# A nanobody against a PqqD family protein from Leifsonia shinshuensis

The target is a PqqD family protein from Leifsonia shinshuensis, or possibly one domain of it: MVHRHARAVVSVETAAGRWAVADVTDFRQFVLTGTSGALWRSFDGHAPDGELVDRLLAAYPGHPASARAECRALIDELVTLRLLEPTHRPEQEQADDAGNGAAR

The starting binder is a 120-residue nanobody (VHH): EVQLVESGGGLVQPGGSLRLSCTTSTSLFSFNKIGWYRQAPGKQRELVASISRFGVIYYADSMKGRFTISRDNARNTVFLEMNNLTTEDTAVYYCNAYKRNGDGTTSHYWGQGTQVTVSS

Predicted starting complex, target first:
Amino acid sequence: MVHRHARAVVSVETAAGRWAVADVTDFRQFVLTGTSGALWRSFDGHAPDGELVDRLLAAYPGHPASARAECRALIDELVTLRLLEPTHRPEQEQADDAGNGAAR
Amino acid sequence: EVQLVESGGGLVQPGGSLRLSCTTSTSLFSFNKIGWYRQAPGKQRELVASISRFGVIYYADSMKGRFTISRDNARNTVFLEMNNLTTEDTAVYYCNAYKRNGDGTTSHYWGQGTQVTVSS
Repeated sequence: MVHRHARAVVSVETAAGRWAVADVTDFRQFVLTGTSGALWRSFDGHAPDGELVDRLLAAYPGHPASARAECRALIDELVTLRLLEPTHRPEQEQADDAGNGAAR
Repeated sequence: EVQLVESGGGLVQPGGSLRLSCTTSTSLFSFNKIGWYRQAPGKQRELVASISRFGVIYYADSMKGRFTISRDNARNTVFLEMNNLTTEDTAVYYCNAYKRNGDGTTSHYWGQGTQVTVSS
């Protein structure tokens, strides 16, 4: 799976790992901190989610065994909120997210 | 078993500030989300702000720019900093925690509420 910031979303980093994020169509406003803030810039429509999570967890070798599942749950939360949307990479087959990504 | 205790409410003049605290009896990471609701007299309880265990913060439209939610995980405490208060912010403020259980059911936990009164 590869994700990018949703088309309607604008964001700005206000401090290291802290992002102000807004949906310009319905005016919802979010702040991303913690794990969500750490990963936010990495969702560029090119890198597979697994690679992004691998890089994050490599920086914290003492992370708990559940950390990978928690990162996946975070990505699912951001998709559910319509802050992320799935994309297709030219060199990779899109996972089974066919047509049902970022919907409400 | 799970307890949420609010504090920091009180009387403040318009334009003033307050900081509310919500201390939980368990780790903040045991909840999917924790946040603040408020209920003014004669009105329905409304979401003010929330923070997920992943650090995703949401603010209701009417509170944006004036309120800040934050957490101190070591003290199991979530804060609401309220600035530039108006009389329309007068309400009882409740802490709420939301948990999705392993069996697919959900649990909500509420504090007793803390009164905020904005009056000149």

The site combines a strand of the target, Phe27 to Leu32, with the loop at Thr33 and Gly34 and a helical surface that includes Thr35, Ser36, Glu70, Ala73, Leu74, Glu77, Leu78 and Leu81. Residues are numbered sequentially along each chain, with no antibody scheme. All the structures here are models, and every effect on binding is a prediction drawn from them, not a measurement.

The starting nanobody engages mainly through CDR2. Its Arg53 forms a salt bridge with target Glu70, and its Phe54 lies against Glu70, Ala73 and Leu74. The backbone of binder Phe54, Gly55 and Ile57 hydrogen-bonds to target Ser36, Thr33 and Val31, respectively. Binder Val56 rests on target Leu32 and Glu77, Tyr58 on Arg28 and Phe30, and framework Lys64 on Gln29. Each trial alters the running best and is compared with it.

## Trial 1: Arg53Lys

With Arg53Lys in CDR2, computed binding goes up. The arginine forms a salt bridge with target Glu70, whereas the lysine has no persistent target contact in this model, so the contacts do not explain the gain. Lysine does keep a positive charge near an acidic part of the target. The substitution enters the running best.

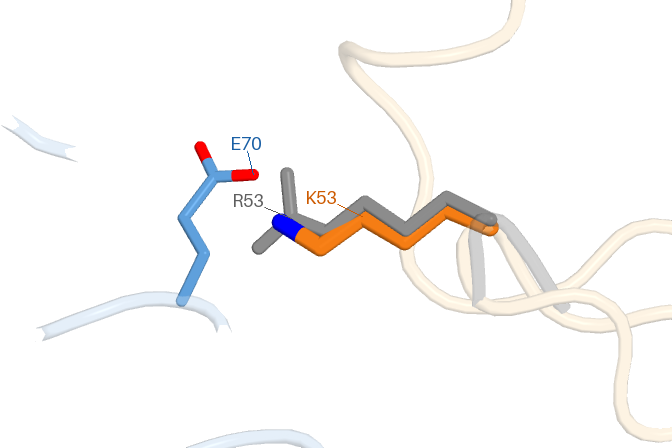
Arg53Lys beside target Glu70, with the old side chain in gray, the new one in orange and target residues in blue. Only one of the repeated predictions is pictured each time, with dashes for its possible hydrogen bonds; the text follows the consensus of the predictions, so the two can differ.

## Trial 2: Ile57Tyr

Ile57Tyr, also in CDR2, comes out far behind in the prediction. Both residues pair their backbone with target Val31 and lean their side chain against it, so the contacts alone do not account for the drop. Isoleucine is compact and branched at the beta carbon, which suits an extended strand, and a long aromatic side chain may fit this spot less well. Ile57 stays.

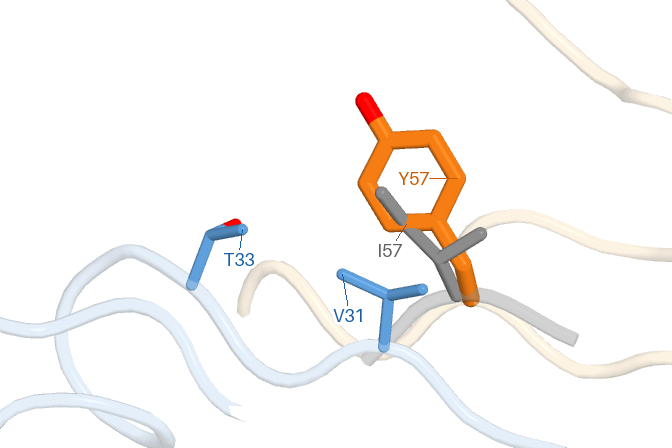
Ile57Tyr with target Val31 and Thr33.

## Trial 3: Gly55Leu

Gly55Leu makes the modelled interaction weaker. The binder's glycine hydrogen-bonds through its backbone to target Thr33. Leucine keeps the backbone pairing, lays its side chain on Thr33 and makes a backbone hydrogen bond to target Ser36, while neighbouring binder Val56 shifts from target Leu32 to Leu78. Glycine can adopt backbone angles that are costly for other residues, so the side chain may be straining this turn of CDR2. The running best keeps Gly55.

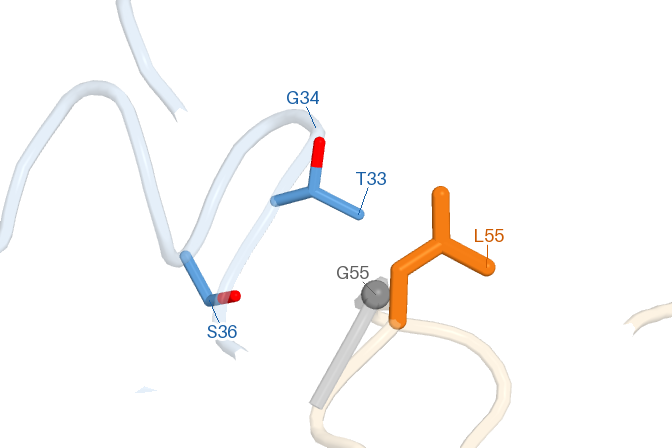
Gly55Leu with target Thr33, Gly34 and Ser36.

## Trial 4: Ile57Leu

Computed binding goes down with Ile57Leu. The backbone pairing and side-chain contact with target Val31 both remain. Since the residues are isomers, size and hydrophobicity hardly change, and the likelier cause is the move of the branch away from the beta carbon. Leucine is not carried forward.

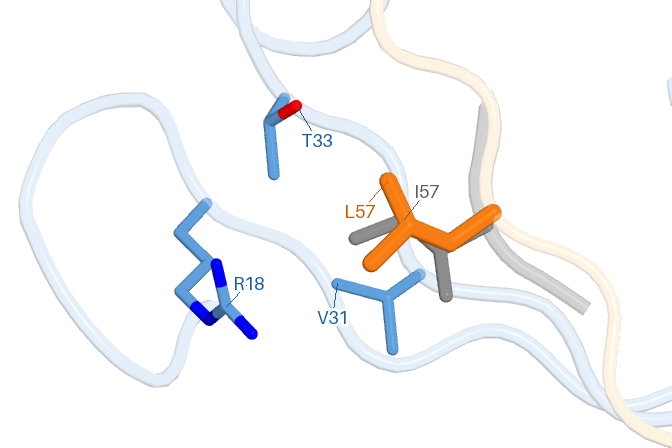
Ile57Leu with target Arg18, Val31 and Thr33.

## Trial 5: Phe54Thr

Phe54Thr leaves the modelled interface about as good as before. Of the phenylalanine's contacts with target Glu70, Ala73 and Leu74, threonine retains only Leu74. It keeps the backbone bonding to target Ser36 and adds a pairing with Thr35, and binder Gly55 also reaches Ser36. The extra backbone bonding may offset the lost packing, which suggests that the ring is not indispensable. With nothing gained, Phe54 remains.

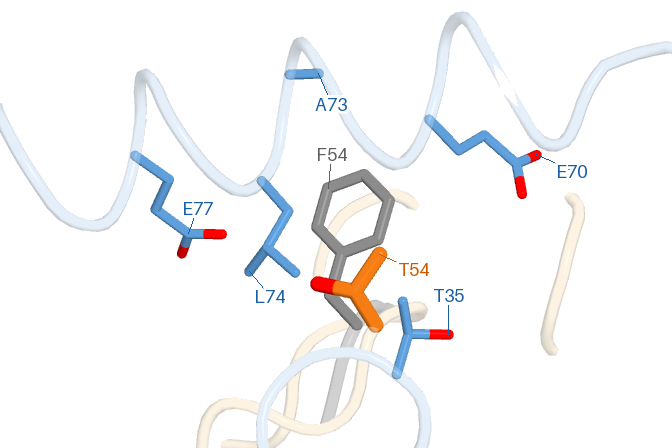
Phe54Thr with target Thr35, Glu70, Ala73, Leu74 and Glu77.

## Trial 6: Gly55His

The modelled interface deteriorates with Gly55His. Like leucine, histidine preserves the backbone pairing with target Thr33, rests against that residue and bonds through its backbone to Ser36. Binder Val56 again picks up target Leu78. A polar ring and an aliphatic chain giving the same result suggests that the difficulty lies in having a side chain here at all. Glycine is retained.

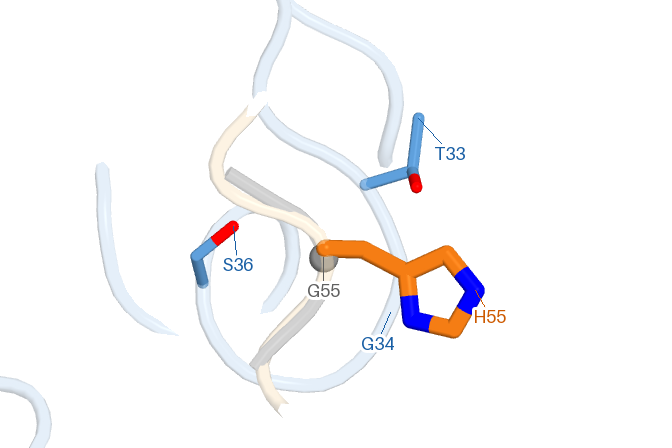
Gly55His with target Thr33, Gly34 and Ser36.

## Trial 7: Val56Thr

Val56Thr comes out ahead in the prediction. The binder's valine sits against target Leu32 and Glu77, presenting only methyl groups to a partly polar surface. Threonine has nearly the same shape and still touches Leu32, but its hydroxyl hydrogen-bonds to target Ser36 and Glu77. The gain probably comes from satisfying those polar groups without adding bulk. Thr56 joins Lys53 in the running best.

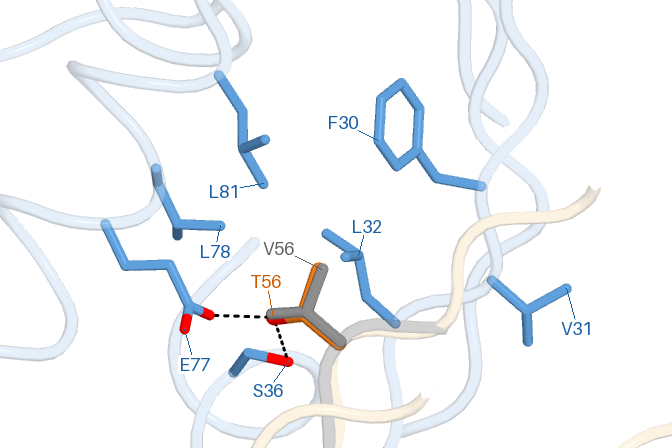
Val56Thr among target Phe30, Val31, Leu32, Ser36, Glu77, Leu78 and Leu81.

## Trial 8: Gly102Asp

With Gly102Asp in CDR3, computed binding is essentially unchanged. Neither residue makes lasting contact with the target, so the new charge has no evident partner to attract or repel. The substitution is not kept.

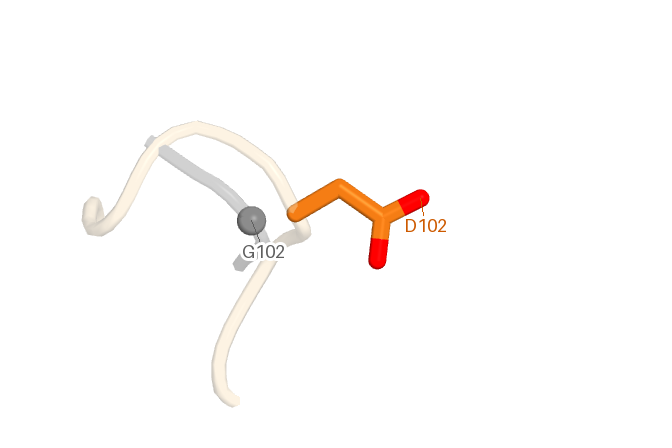
Gly102Asp, with no target residue close enough to be drawn.

## Trial 9: Ile34Val/Thr56Val

Under Ile34Val/Thr56Val, the modelled interaction gets much weaker. Binder position 34, in CDR1, has no regular target contact with either side chain. Valine at 56 still touches target Leu32 but cannot hydrogen-bond to Ser36 or Glu77. Other links present in the running best go too: binder Ser52's hydrogen bond to target Glu77, and the salt bridge that binder Lys53 by now makes with Glu70. Loss of this polar network is a plausible cause, though the trial cannot separate the two substitutions. Both are discarded.

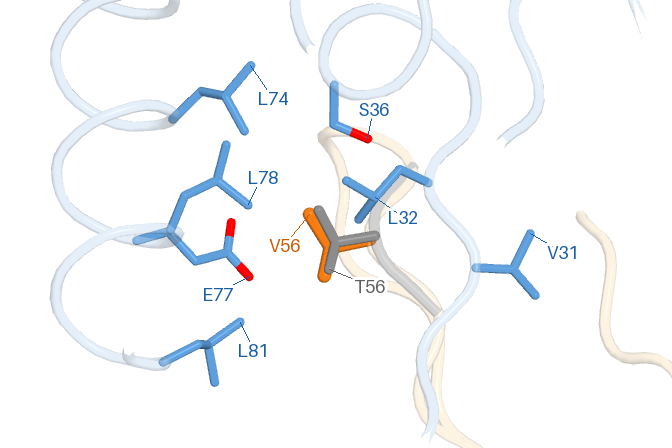
The Thr56Val substitution with target Val31, Leu32, Ser36, Leu74, Glu77, Leu78 and Leu81.

## Trial 10: Tyr58Phe

Tyr58Phe in CDR2 comes out roughly level in the prediction. Either ring lies against target Arg28 and Phe30, so the aromatic surface appears to do the work, with little help from the hydroxyl. The running best keeps its tyrosine.

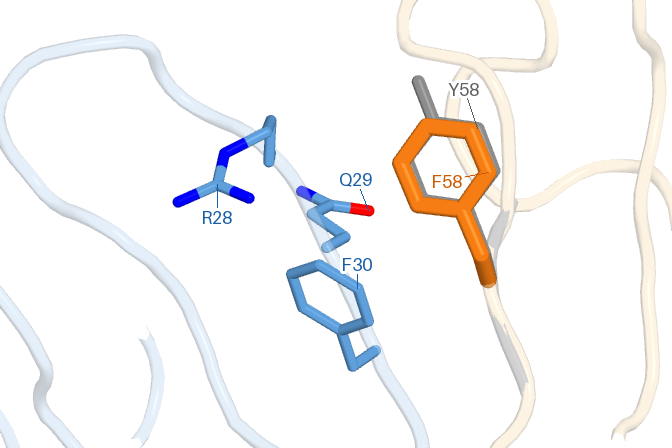
Tyr58Phe with target Arg28, Gln29 and Phe30.

## Trial 11: Phe54Trp/Thr56Tyr

Computed binding goes down sharply with Phe54Trp/Thr56Tyr. In the running best, binder Phe54 pairs its backbone with target Thr35 and Ser36 and covers Glu70, Ala73, Leu74 and Glu77. Tryptophan keeps much of this and hydrogen-bonds to Glu70. Tyrosine at 56 retains Leu32, extends to Leu81 and still bonds to Glu77, but now reaches Ser36 through its backbone. Binder Lys33 gains a salt bridge to target Glu77, while binder Ser52 loses its bond there.

The new contacts look attractive, yet two larger rings may crowd CDR2 against the helix. Neither substitution can be blamed individually, and neither is kept.

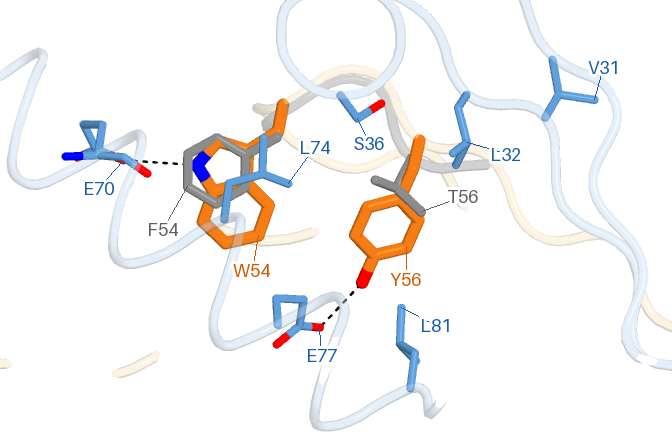
Phe54Trp/Thr56Tyr with target Val31, Leu32, Ser36, Glu70, Leu74, Glu77 and Leu81.

## Trial 12: Gly55Ala

Gly55Ala causes the modelled interface to deteriorate badly. Alanine keeps the glycine's bonds to target Thr33, touches it with its methyl group and adds a backbone bond to Ser36, but binder Phe54 loses its pairing with target Thr35. As even a methyl is unfavorable, the position probably needs glycine's backbone freedom or its close approach to the target. The running best has changed since leucine and histidine were tried, so the sizes of the losses are not directly comparable. Gly55 stays.

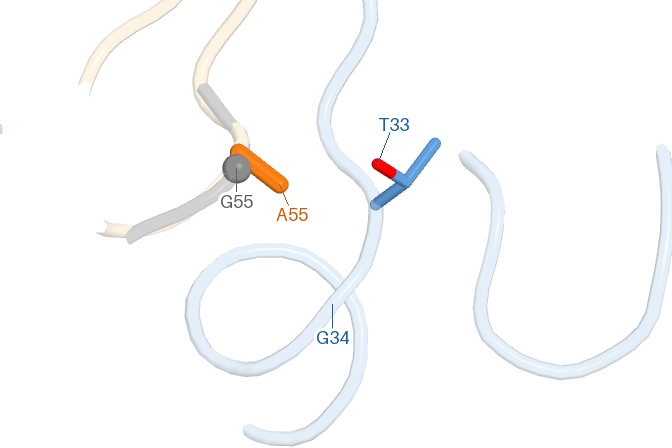
Gly55Ala with target Thr33 and Gly34, the old binder laid onto the new pose.

## Trial 13: Lys53Ile/Phe54Asp

Lys53Ile/Phe54Asp falls far behind in the prediction. The variant has no reliable docked arrangement, so its contacts cannot be read. Isoleucine cannot make the lysine's salt bridge to target Glu70, and aspartate would put a negative charge where the ring lay, near target Glu70 and Glu77. Either or both could be responsible, and the pair is dropped.

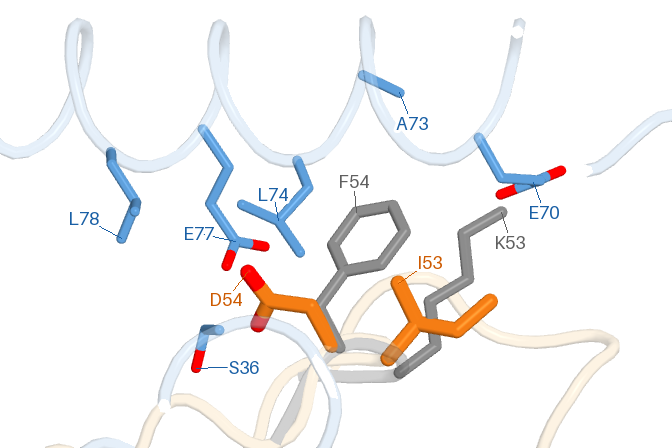
Lys53Ile/Phe54Asp laid onto the earlier design's pose, with target Ser36, Glu70, Ala73, Leu74, Glu77 and Leu78.

## Trial 14: Ile57Asn

With Ile57Asn, the modelled interaction becomes far weaker. Isoleucine pairs with target Val31 and packs against it, whereas the asparagine variant cannot be placed on the target with any certainty. Asparagine is polar and a poor strand former. Together with tyrosine and leucine, it suggests that this position prefers a side chain both hydrophobic and beta-branched. Ile57 is retained.

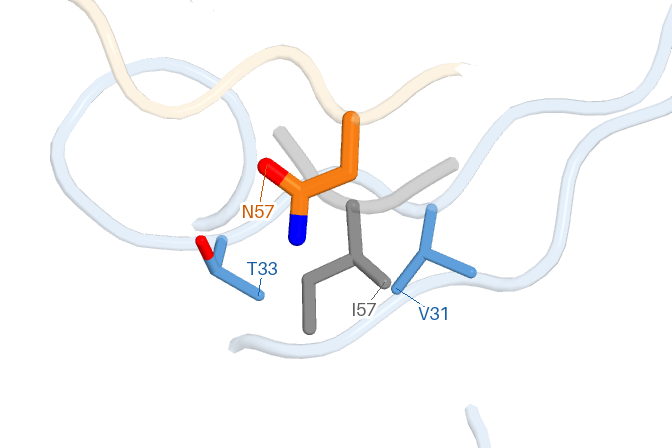
Ile57Asn with target Val31 and Thr33.

## Trial 15: Ile34Thr/His108Asp

The modelled interface improves with Ile34Thr/His108Asp. Neither binder position, 34 in CDR1 or 108 in CDR3, holds a consistent target contact before or after, so the contacts offer no explanation. An indirect effect on loop shape or overall charge is possible, and the credit cannot be divided. Both substitutions pass into the running best.

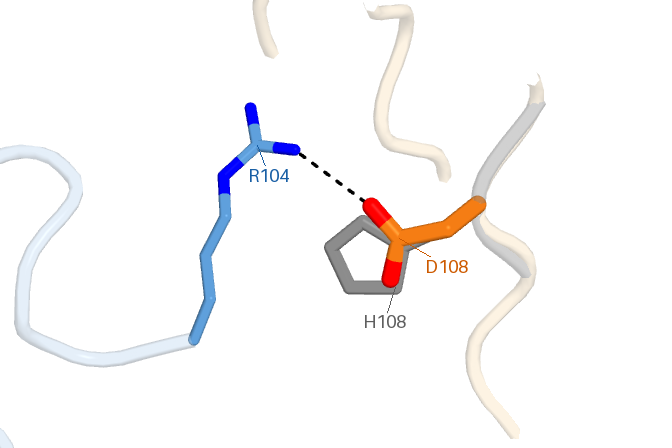
The His108Asp substitution with target Arg104, the old binder laid onto the new pose.

## Trial 16: Thr56Val

Thr56Val, made on its own, sends computed binding down steeply. Valine lies against target Leu32 and Glu77 but gives up the threonine's hydrogen bonds to Ser36 and Glu77. This isolates the replacement of a hydroxyl by a methyl and mirrors trial 7. It also suggests that the same reversion could account for much of the loss in trial 9. Thr56 stays.

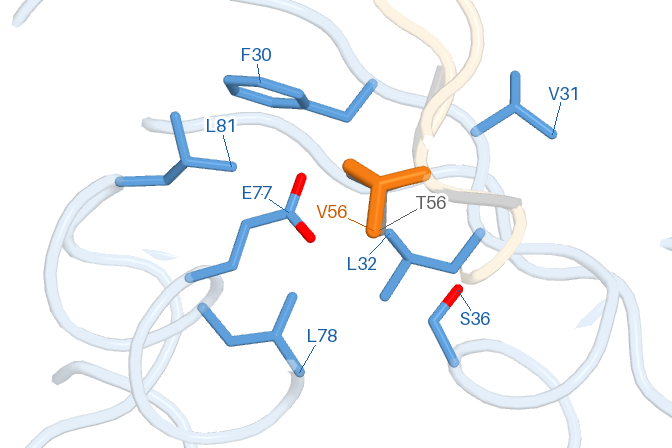
Thr56Val among target Phe30, Val31, Leu32, Ser36, Glu77, Leu78 and Leu81.

## The resulting design

The best design overall comes from trial 15 and carries Ile34Thr/Arg53Lys/Val56Thr/His108Asp. It comes out far ahead of the start in the prediction, and its interface is modelled with confidence.

Its sequence is: EVQLVESGGGLVQPGGSLRLSCTTSTSLFSFNKTGWYRQAPGKQRELVASISKFGTIYYADSMKGRFTISRDNARNTVFLEMNNLTTEDTAVYYCNAYKRNGDGTTSDYWGQGTQVTVSS

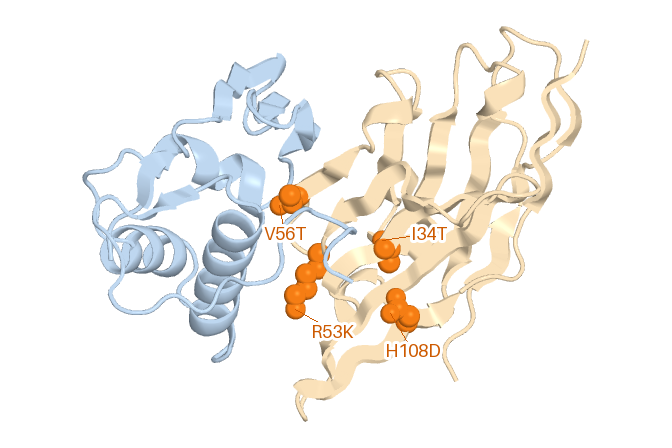
The whole final complex, with the target in pale blue, the binder in pale orange and the side chains that differ from the start as orange spheres.

## What this target wants from a binder

The predictions favor an interface carried by CDR2, from Ser52 to Tyr59. Its backbone follows the target's strand and loop, with binder Tyr59 paired to target Gln29, Ile57 to Val31, Gly55 to Thr33, and Phe54 to Thr35 and Ser36. Glycine at 55 and isoleucine at 57 beat every replacement tried, apparently because they suit that backbone path.

Toward the acidic helix, the models favor small hydroxyl groups and a positive charge. Binder Thr56 has the clearest support, bonding to target Ser36 and Glu77 while touching Leu32. Binder Ser52 also bonds to Glu77, although it was never varied, and lysine is preferred to arginine at 53, opposite Glu70. Position 54 accepts phenylalanine or threonine over target Leu74, and position 58 either tyrosine or phenylalanine against Arg28 and Phe30. Binder Thr34 and Asp108 are favored as a pair, for reasons the contacts do not reveal.

The predictions argue against adding a side chain at 55, changing the shape or polarity of 57, or removing the hydroxyl at 56. They also disfavor enlarging 54 and 56 together, and combining an acidic 54 with the loss of the charge at 53. On this target, extra contacts count for less in the models than a close backbone fit with well-placed hydrogen bonds.